# A nanobody against an HPr family phosphocarrier protein

The target is an HPr family phosphocarrier protein from unclassified Oscillospiraceae.

Target sequence: MEMKIRLATVQDAAMFVTKMENIAGDADLKLGSRTVDAKSLIGVLQLGVGQETVLDIHSDQEGERMKDVLKAYIV

Starting nanobody, numbered sequentially along the chain: QVQLVESGGGLVQAGGSLRLSCAASGYSISDFFVGWYRQAPGKERELVAGIIVDIDRAYYADSVKGRFTISRDNAKNTVYLQMNSLKPEDTAVYYCAAQRVYVNEFPYWGQGTQVTVSS

A model of the two together, with the target as the first chain:
Amino acid sequence: MEMKIRLATVQDAAMFVTKMENIAGDADLKLGSRTVDAKSLIGVLQLGVGQETVLDIHSDQEGERMKDVLKAYIV
Amino acid sequence: QVQLVESGGGLVQAGGSLRLSCAASGYSISDFFVGWYRQAPGKERELVAGIIVDIDRAYYADSVKGRFTISRDNAKNTVYLQMNSLKPEDTAVYYCAAQRVYVNEFPYWGQGTQVTVSS
């Protein structure tokens, strides 16, 4: 399941990663051709903050559950 | 505005150690995330270690975990990267970068310091 998100600050990225640690399966954060592990703060910060990115939660069941959890970041 | 100056780079044999320093001036870095990035020729810049200075919370890429340690000295407004068990693949220009934790801003960048690890 894919959704557009924006993490405005380092604090937003840290909180996002904390929430992502609770999902089953893999998740990727994408910016153009770059892909990082959405469960890794170093990975997420590699893309930088403030940009619109695509979150790909590999399990559609987990992705649906996370829509409310991630609502503050969804653009 | 923050100015950052890296030091401590050099030539070292594989298995050796170096300590990099990132000295900041202009503002206290207590509200900052400070990251160490590296870039080898022909490769993209890679974030290898970072610290949220206020809470002394460190983060590492898998490639350096267990070998590199990031730390801070608030009195000196300085962040350090202790690099142990160095490998030839750690050869790169190392940059420190700082950005405020709670603000949407681009990082302030240092000039870089060369680290060369010979086999």
């Amino acid at each position: 399941m894919e959704m557009k998100i924006r993490l405005a600050t380092v604090q937003d990225a840290a909180m996002f990663v904390t929430k992502m640690e609770n999902i089953a399966g893999d998740a990727d954060l994408k910016l153009g051709s770059r892909t990082v592990d959405a469960k890794s703060l170093i990975g997420v910060l590699q893309l930088g903050v403030g940009q619109e990115t695509v979150l790909d939660i590999h399990s559609d069941q987990e992705g649906e559950r996370m829509k409310d959890v991630l609502k503050a970041y969804i653009v | 505005q923050v100015q950052l100056v890296e030091s401590g780079g050099g030539l070292v044999q594989a298995g050796g150690s170096l300590r990099l320093s990132c000295a900041a001036s202009g503002y206290s870095i207590s509200d900052f995330f400070v990251g160490w990035y590296r870039q080898a020729p022909g490769k993209e810049r890679e974030l290898v270690a970072g610290i949220i200075v206020d809470i002394d919370r460190a983060y590492y890429a898998d490639s350096v975990k267990g070998r590199f340690t990031i730390s801070r000295d608030n009195a000196k407004n300085t962040v350090y990267l202790q690099m142990n068990s160095l490998k030839p693949e750690d050869t790169a220009v190392y940059y420190c970068a700082a950005q405020r934790v709670y603000v949407n801003e681009f990082p302030y960048w240092g000039q870089g310091t060369q680290v060369t690890v010979s086999s």

Every structure, and every gain, loss or tie in binding, is a computational estimate rather than a measurement.

## The three CDRs

The first variant combines F33V, G50S and Y102D. In the starting design, our initial reference, F33 in CDR1 rests against target V10 and L45, G50 in CDR2 grazes target I42, and Y102 in CDR3 lies against target Q11. Here's what these edits do to the binder: they sharply lower its predicted affinity. No reliable binding pose emerges, and no single edit can be blamed.

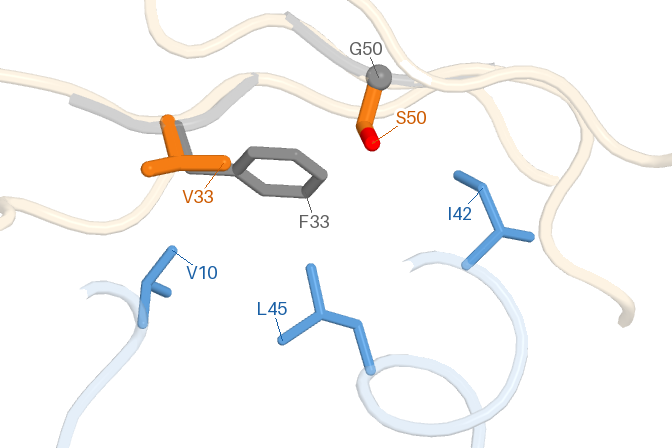
F33V and G50S, overlaid on the reference pose near target V10, I42 and L45, with old side chains gray, new ones orange and target residues blue. Here and below, any dashes link polar atoms that lie close in one sampled model; a bond that most other predictions lack is treated as absent in the text.

Y102S alone removes the ring that meets target Q11. Versus the reference, this variant is probably the stronger binder. Serine only brushes target T9 and Q11, and binder V101 loses its packing against Q11, so the contacts do not explain the gain. Y102S becomes the reference.

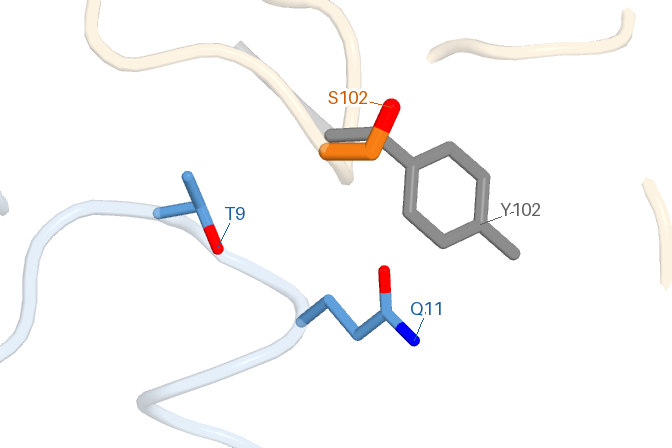
Y102S beside target T9 and Q11.

G50D puts a carboxylate where glycine just reaches target I42. Carrying G50D, the binder is predicted to bind far worse than the reference. It has no dependable pose. There may be little room here, and burying a charge beside isoleucine is costly.

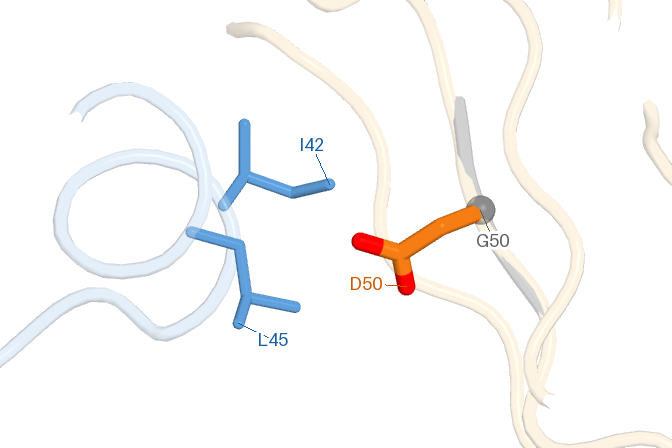
G50D, overlaid on the reference pose near target I42 and L45.

F33N replaces the ring covering target V10 and L45 with a small amide. For this variant, the modelled interface binds far worse. Again the pose is uncertain, plausibly because asparagine cannot supply the broad nonpolar surface that suits valine and leucine.

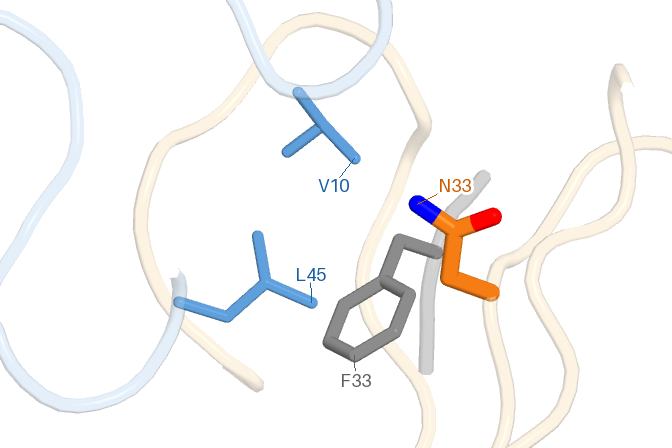
F33N near target V10 and L45.

## CDR3 and the CDR2 flank

N104E changes a CDR3 residue that sits against target A8. Under this edit, predicted binding is better. Glutamate keeps that contact and adds a salt bridge to target R6, while binder V101 regains its packing against target Q11. The new charge pair is the likely benefit, and N104E joins the reference.

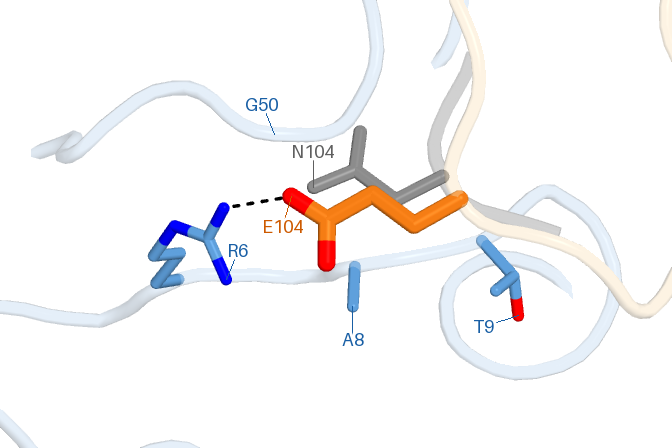
N104E among target R6, A8, T9 and G50.

Y59V, Q99W and E104Q come together. Binder Y59 in CDR2 lies on target L41 and I42, Q99 in CDR3 meets target V10, and E104 pairs with target R6 and touches A8. Given these edits, the variant is expected to fall far short of the reference.

V59 and W99 keep the same partners, but Q104 offers R6 only a hydrogen bond and leaves A8. Binder I52 gains contact with target V10, and V101 trades its packing on target Q11 for a backbone hydrogen bond to T9. Losing the salt bridge may contribute, though the edits cannot be separated.

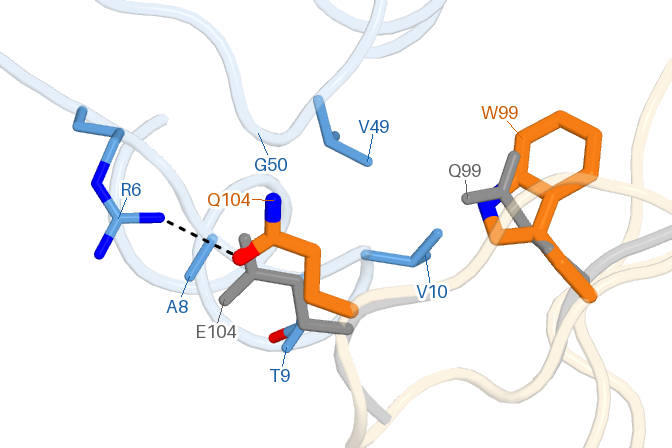
E104Q and Q99W with target R6, A8, T9, V10, V49 and G50.

Y59F removes just the hydroxyl from the ring over target L41 and I42. The computed effect is lower affinity. Phenylalanine touches the same residues, so the contacts offer no explanation, and the reference keeps tyrosine.

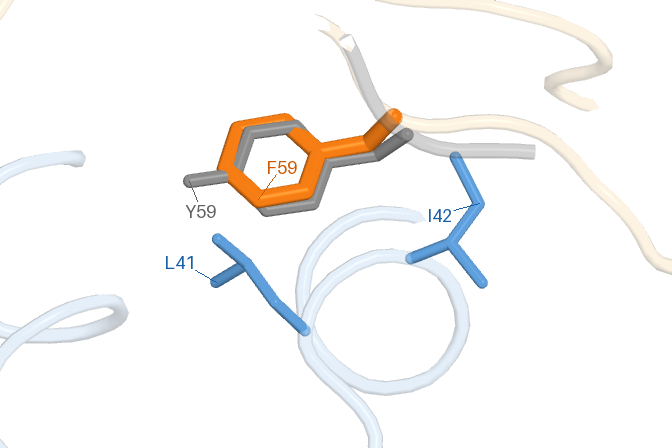
Y59F against target L41 and I42.

## Around the target's V10 and R6

F33R swaps the ring on target V10 and L45 for a long, charged side chain. Versus the reference, this variant is probably a much weaker binder. It finds no convincing pose. Taken with F33N, this suggests that the patch needs nonpolar cover, which size alone does not provide.

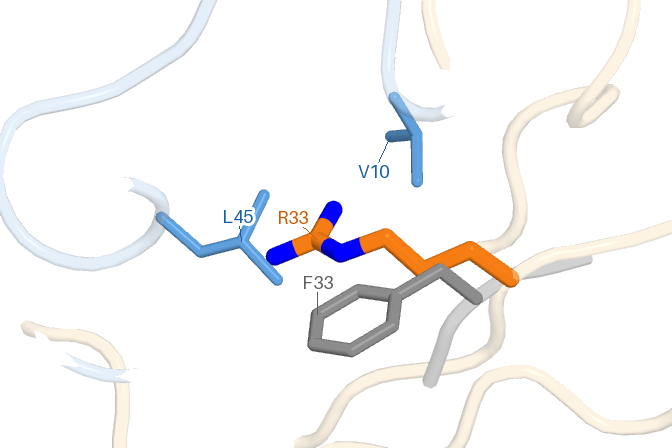
F33R near target V10 and L45.

V101F enlarges a CDR3 residue that nestles against target V10 and Q11 and forms backbone-to-backbone hydrogen bonds with them. Carrying V101F, the binder is predicted to bind about as well as the reference. Those contacts persist, and binder S102 now leans on Q11. Main-chain bonding may matter more here than side-chain size. The reference keeps valine.

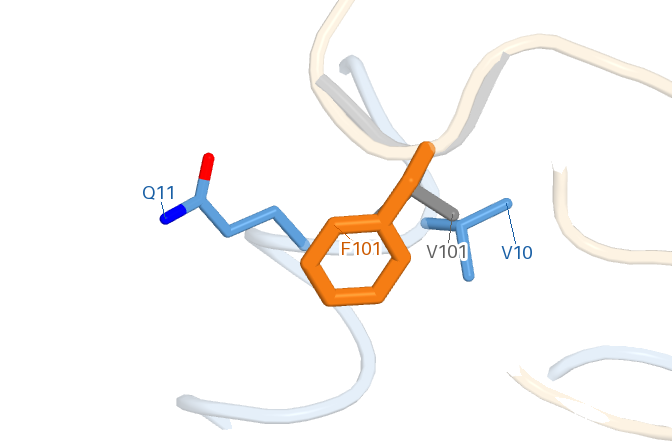
V101F beside target V10 and Q11.

E104D shortens by one methylene the side chain that pairs with target R6 and touches A8. For this variant, the interface is computed to bind far worse. Both contacts survive, so their mere presence cannot account for the drop. Perhaps glutamate's longer reach allows the charge pair to form with less strain.

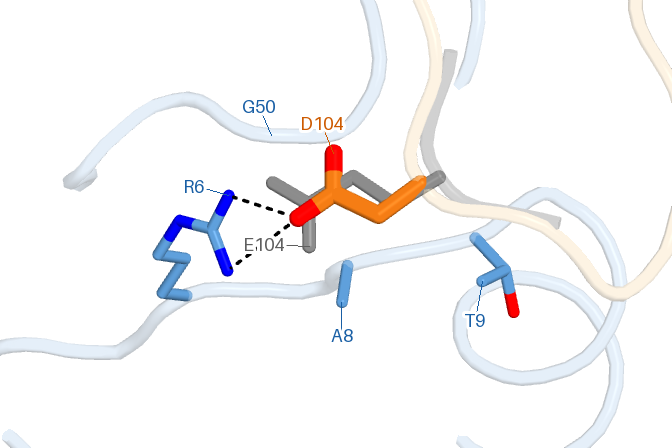
E104D among target R6, A8, T9 and G50.

## CDR2 and the target's L41 and I42

Y59L puts a branched aliphatic side chain in place of the ring on target L41 and I42. Under this edit, predicted binding is better. Leucine keeps both partners, and binder framework residue L47 gains packing against target Q46. Leucine may fit this helical surface more closely than a flat ring does. Y59L is carried forward.

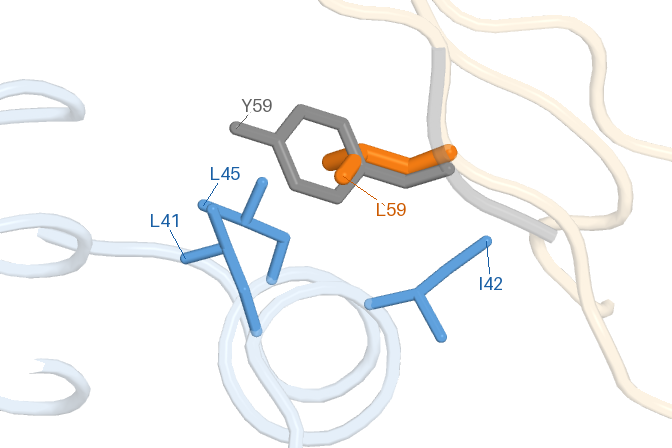
Y59L with target L41, I42 and L45.

I52F, D56G and S102Y arrive as a set. Binder I52 and D56, both in CDR2, have no persistent target contact, while S102 now hydrogen-bonds to target Q11. Given these edits, the variant is expected to surpass the reference.

F52 reaches target V10 and L41, G56 makes no lasting contact, and Y102 lies against Q11 again. Binder R45 loses its backbone hydrogen bond to target Q46. The added nonpolar contact at 52 is a plausible benefit, but no variant isolates it. All three edits enter the reference, although serine was favored at 102 earlier.

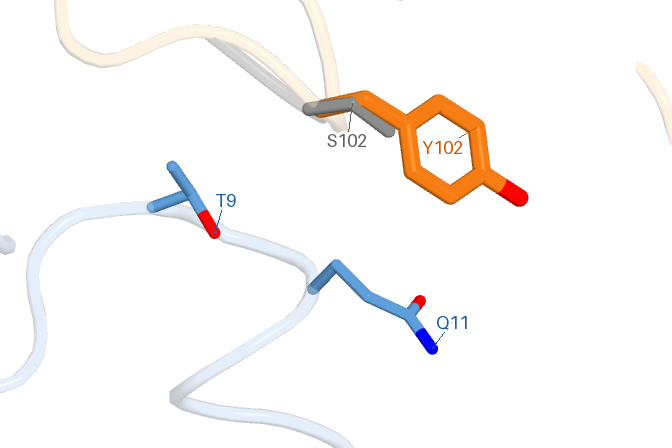
S102Y beside target T9 and Q11.

L59F returns a ring to the position facing target L41 and I42. Here's what it does: it lowers predicted affinity, so leucine stays. The partners are unchanged. Phenylalanine has now lost to both tyrosine and leucine, which suggests that fit counts for more here than hydrophobicity alone.

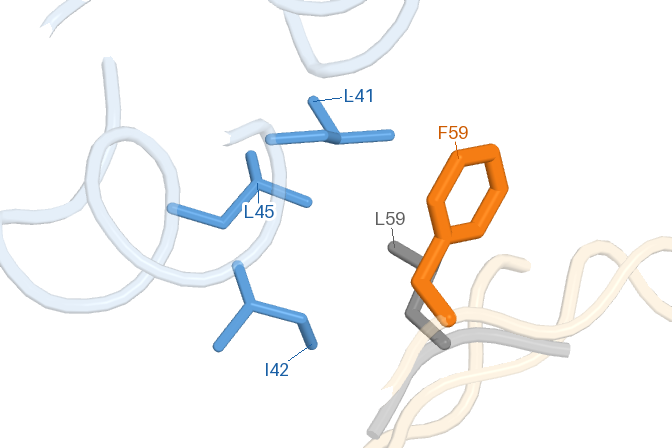
L59F with target L41, I42 and L45.

## Along CDR3

V103P changes a residue that only skims target T9. Versus the reference, this variant is probably far weaker in binding. No trustworthy pose is found. Proline restricts the backbone and removes its amide hydrogen, which could distort the loop carrying binder V101 and E104.

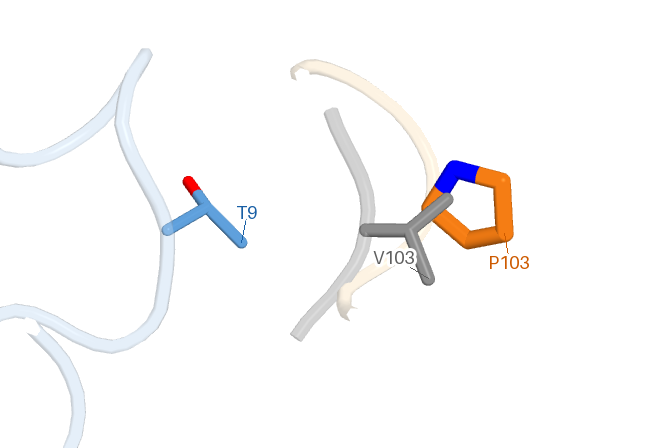
V103P, overlaid on the reference pose near target T9.

Q99E turns the amide beside target V10 into a carboxylate. Carrying Q99E, the binder is predicted to bind worse than the reference. The V10 contact remains but no salt bridge appears, so the likely cost is an unpaired charge beside a nonpolar residue.

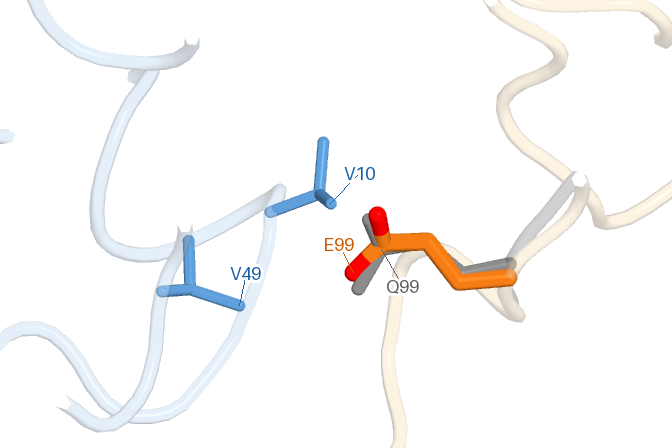
Q99E near target V10 and V49.

R57F, Q99Y and E104N are made together. Binder R57 in CDR2 lightly touches target L41, Q99 meets target V10, and E104 engages target R6 and A8. For this variant, the modelled interface binds far worse, and the reference stands.

F57 makes no sustained contact, Y99 reaches target V49 as well as V10, and N104 keeps A8 but loses the salt bridge. Binder L47 also loses its packing against target Q46. The drop fits the earlier preference for glutamate at 104, but the other edits may share the blame.

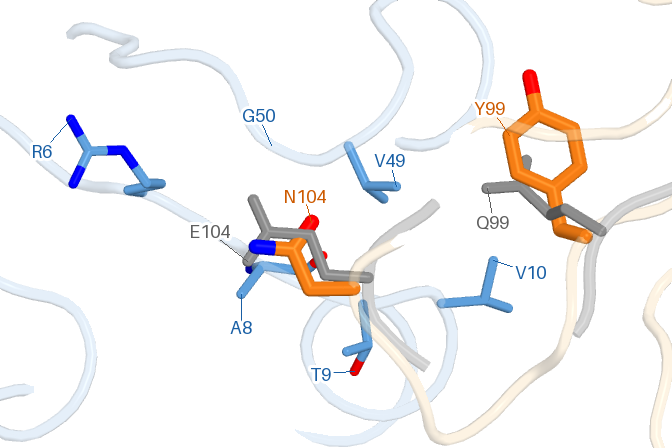
E104N and Q99Y with target R6, A8, T9, V10, V49 and G50.

## What the target wants

The best design carries I52F, D56G, Y59L and N104E. It is predicted to bind far better than the start, with a confidently modelled interface.

Final sequence: QVQLVESGGGLVQAGGSLRLSCAASGYSISDFFVGWYRQAPGKERELVAGIFVDIGRALYADSVKGRFTISRDNAKNTVYLQMNSLKPEDTAVYYCAAQRVYVEEFPYWGQGTQVTVSS

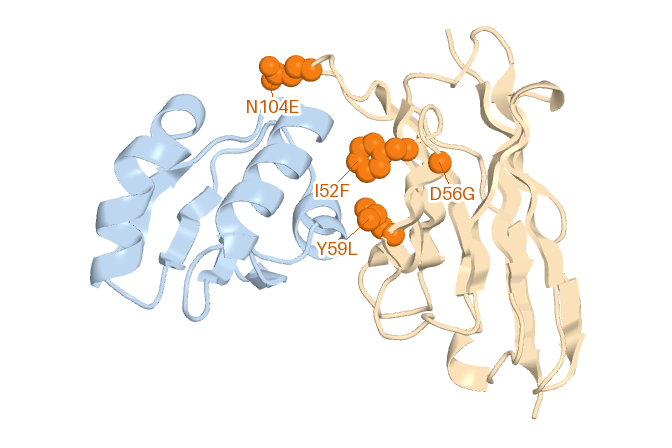
The final complex, with the target pale blue, the binder pale orange and side chains that differ from the start as orange spheres.

The predictions favor nonpolar cover for the target's V10, L41, I42 and L45. On the binder, that means phenylalanine at 33 and leucine at 59, supported by L47 and by F52, which is tested only in combination. At the polar margins, they favor glutamate at 104 to pair with target R6. Framework E44, never edited, forms a salt bridge with target R34 in the final model.

In CDR3, binder position 101 holds target V10 and Q11 through its backbone and accepts valine or phenylalanine. Neutral glutamine is preferred at 99, while serine and tyrosine each appear in improved variants at 102.

The predictions argue against polar or charged residues at 33, aspartate in place of glycine at 50, phenylalanine at 59, glutamate at 99, proline at 103 and the shorter acid at 104.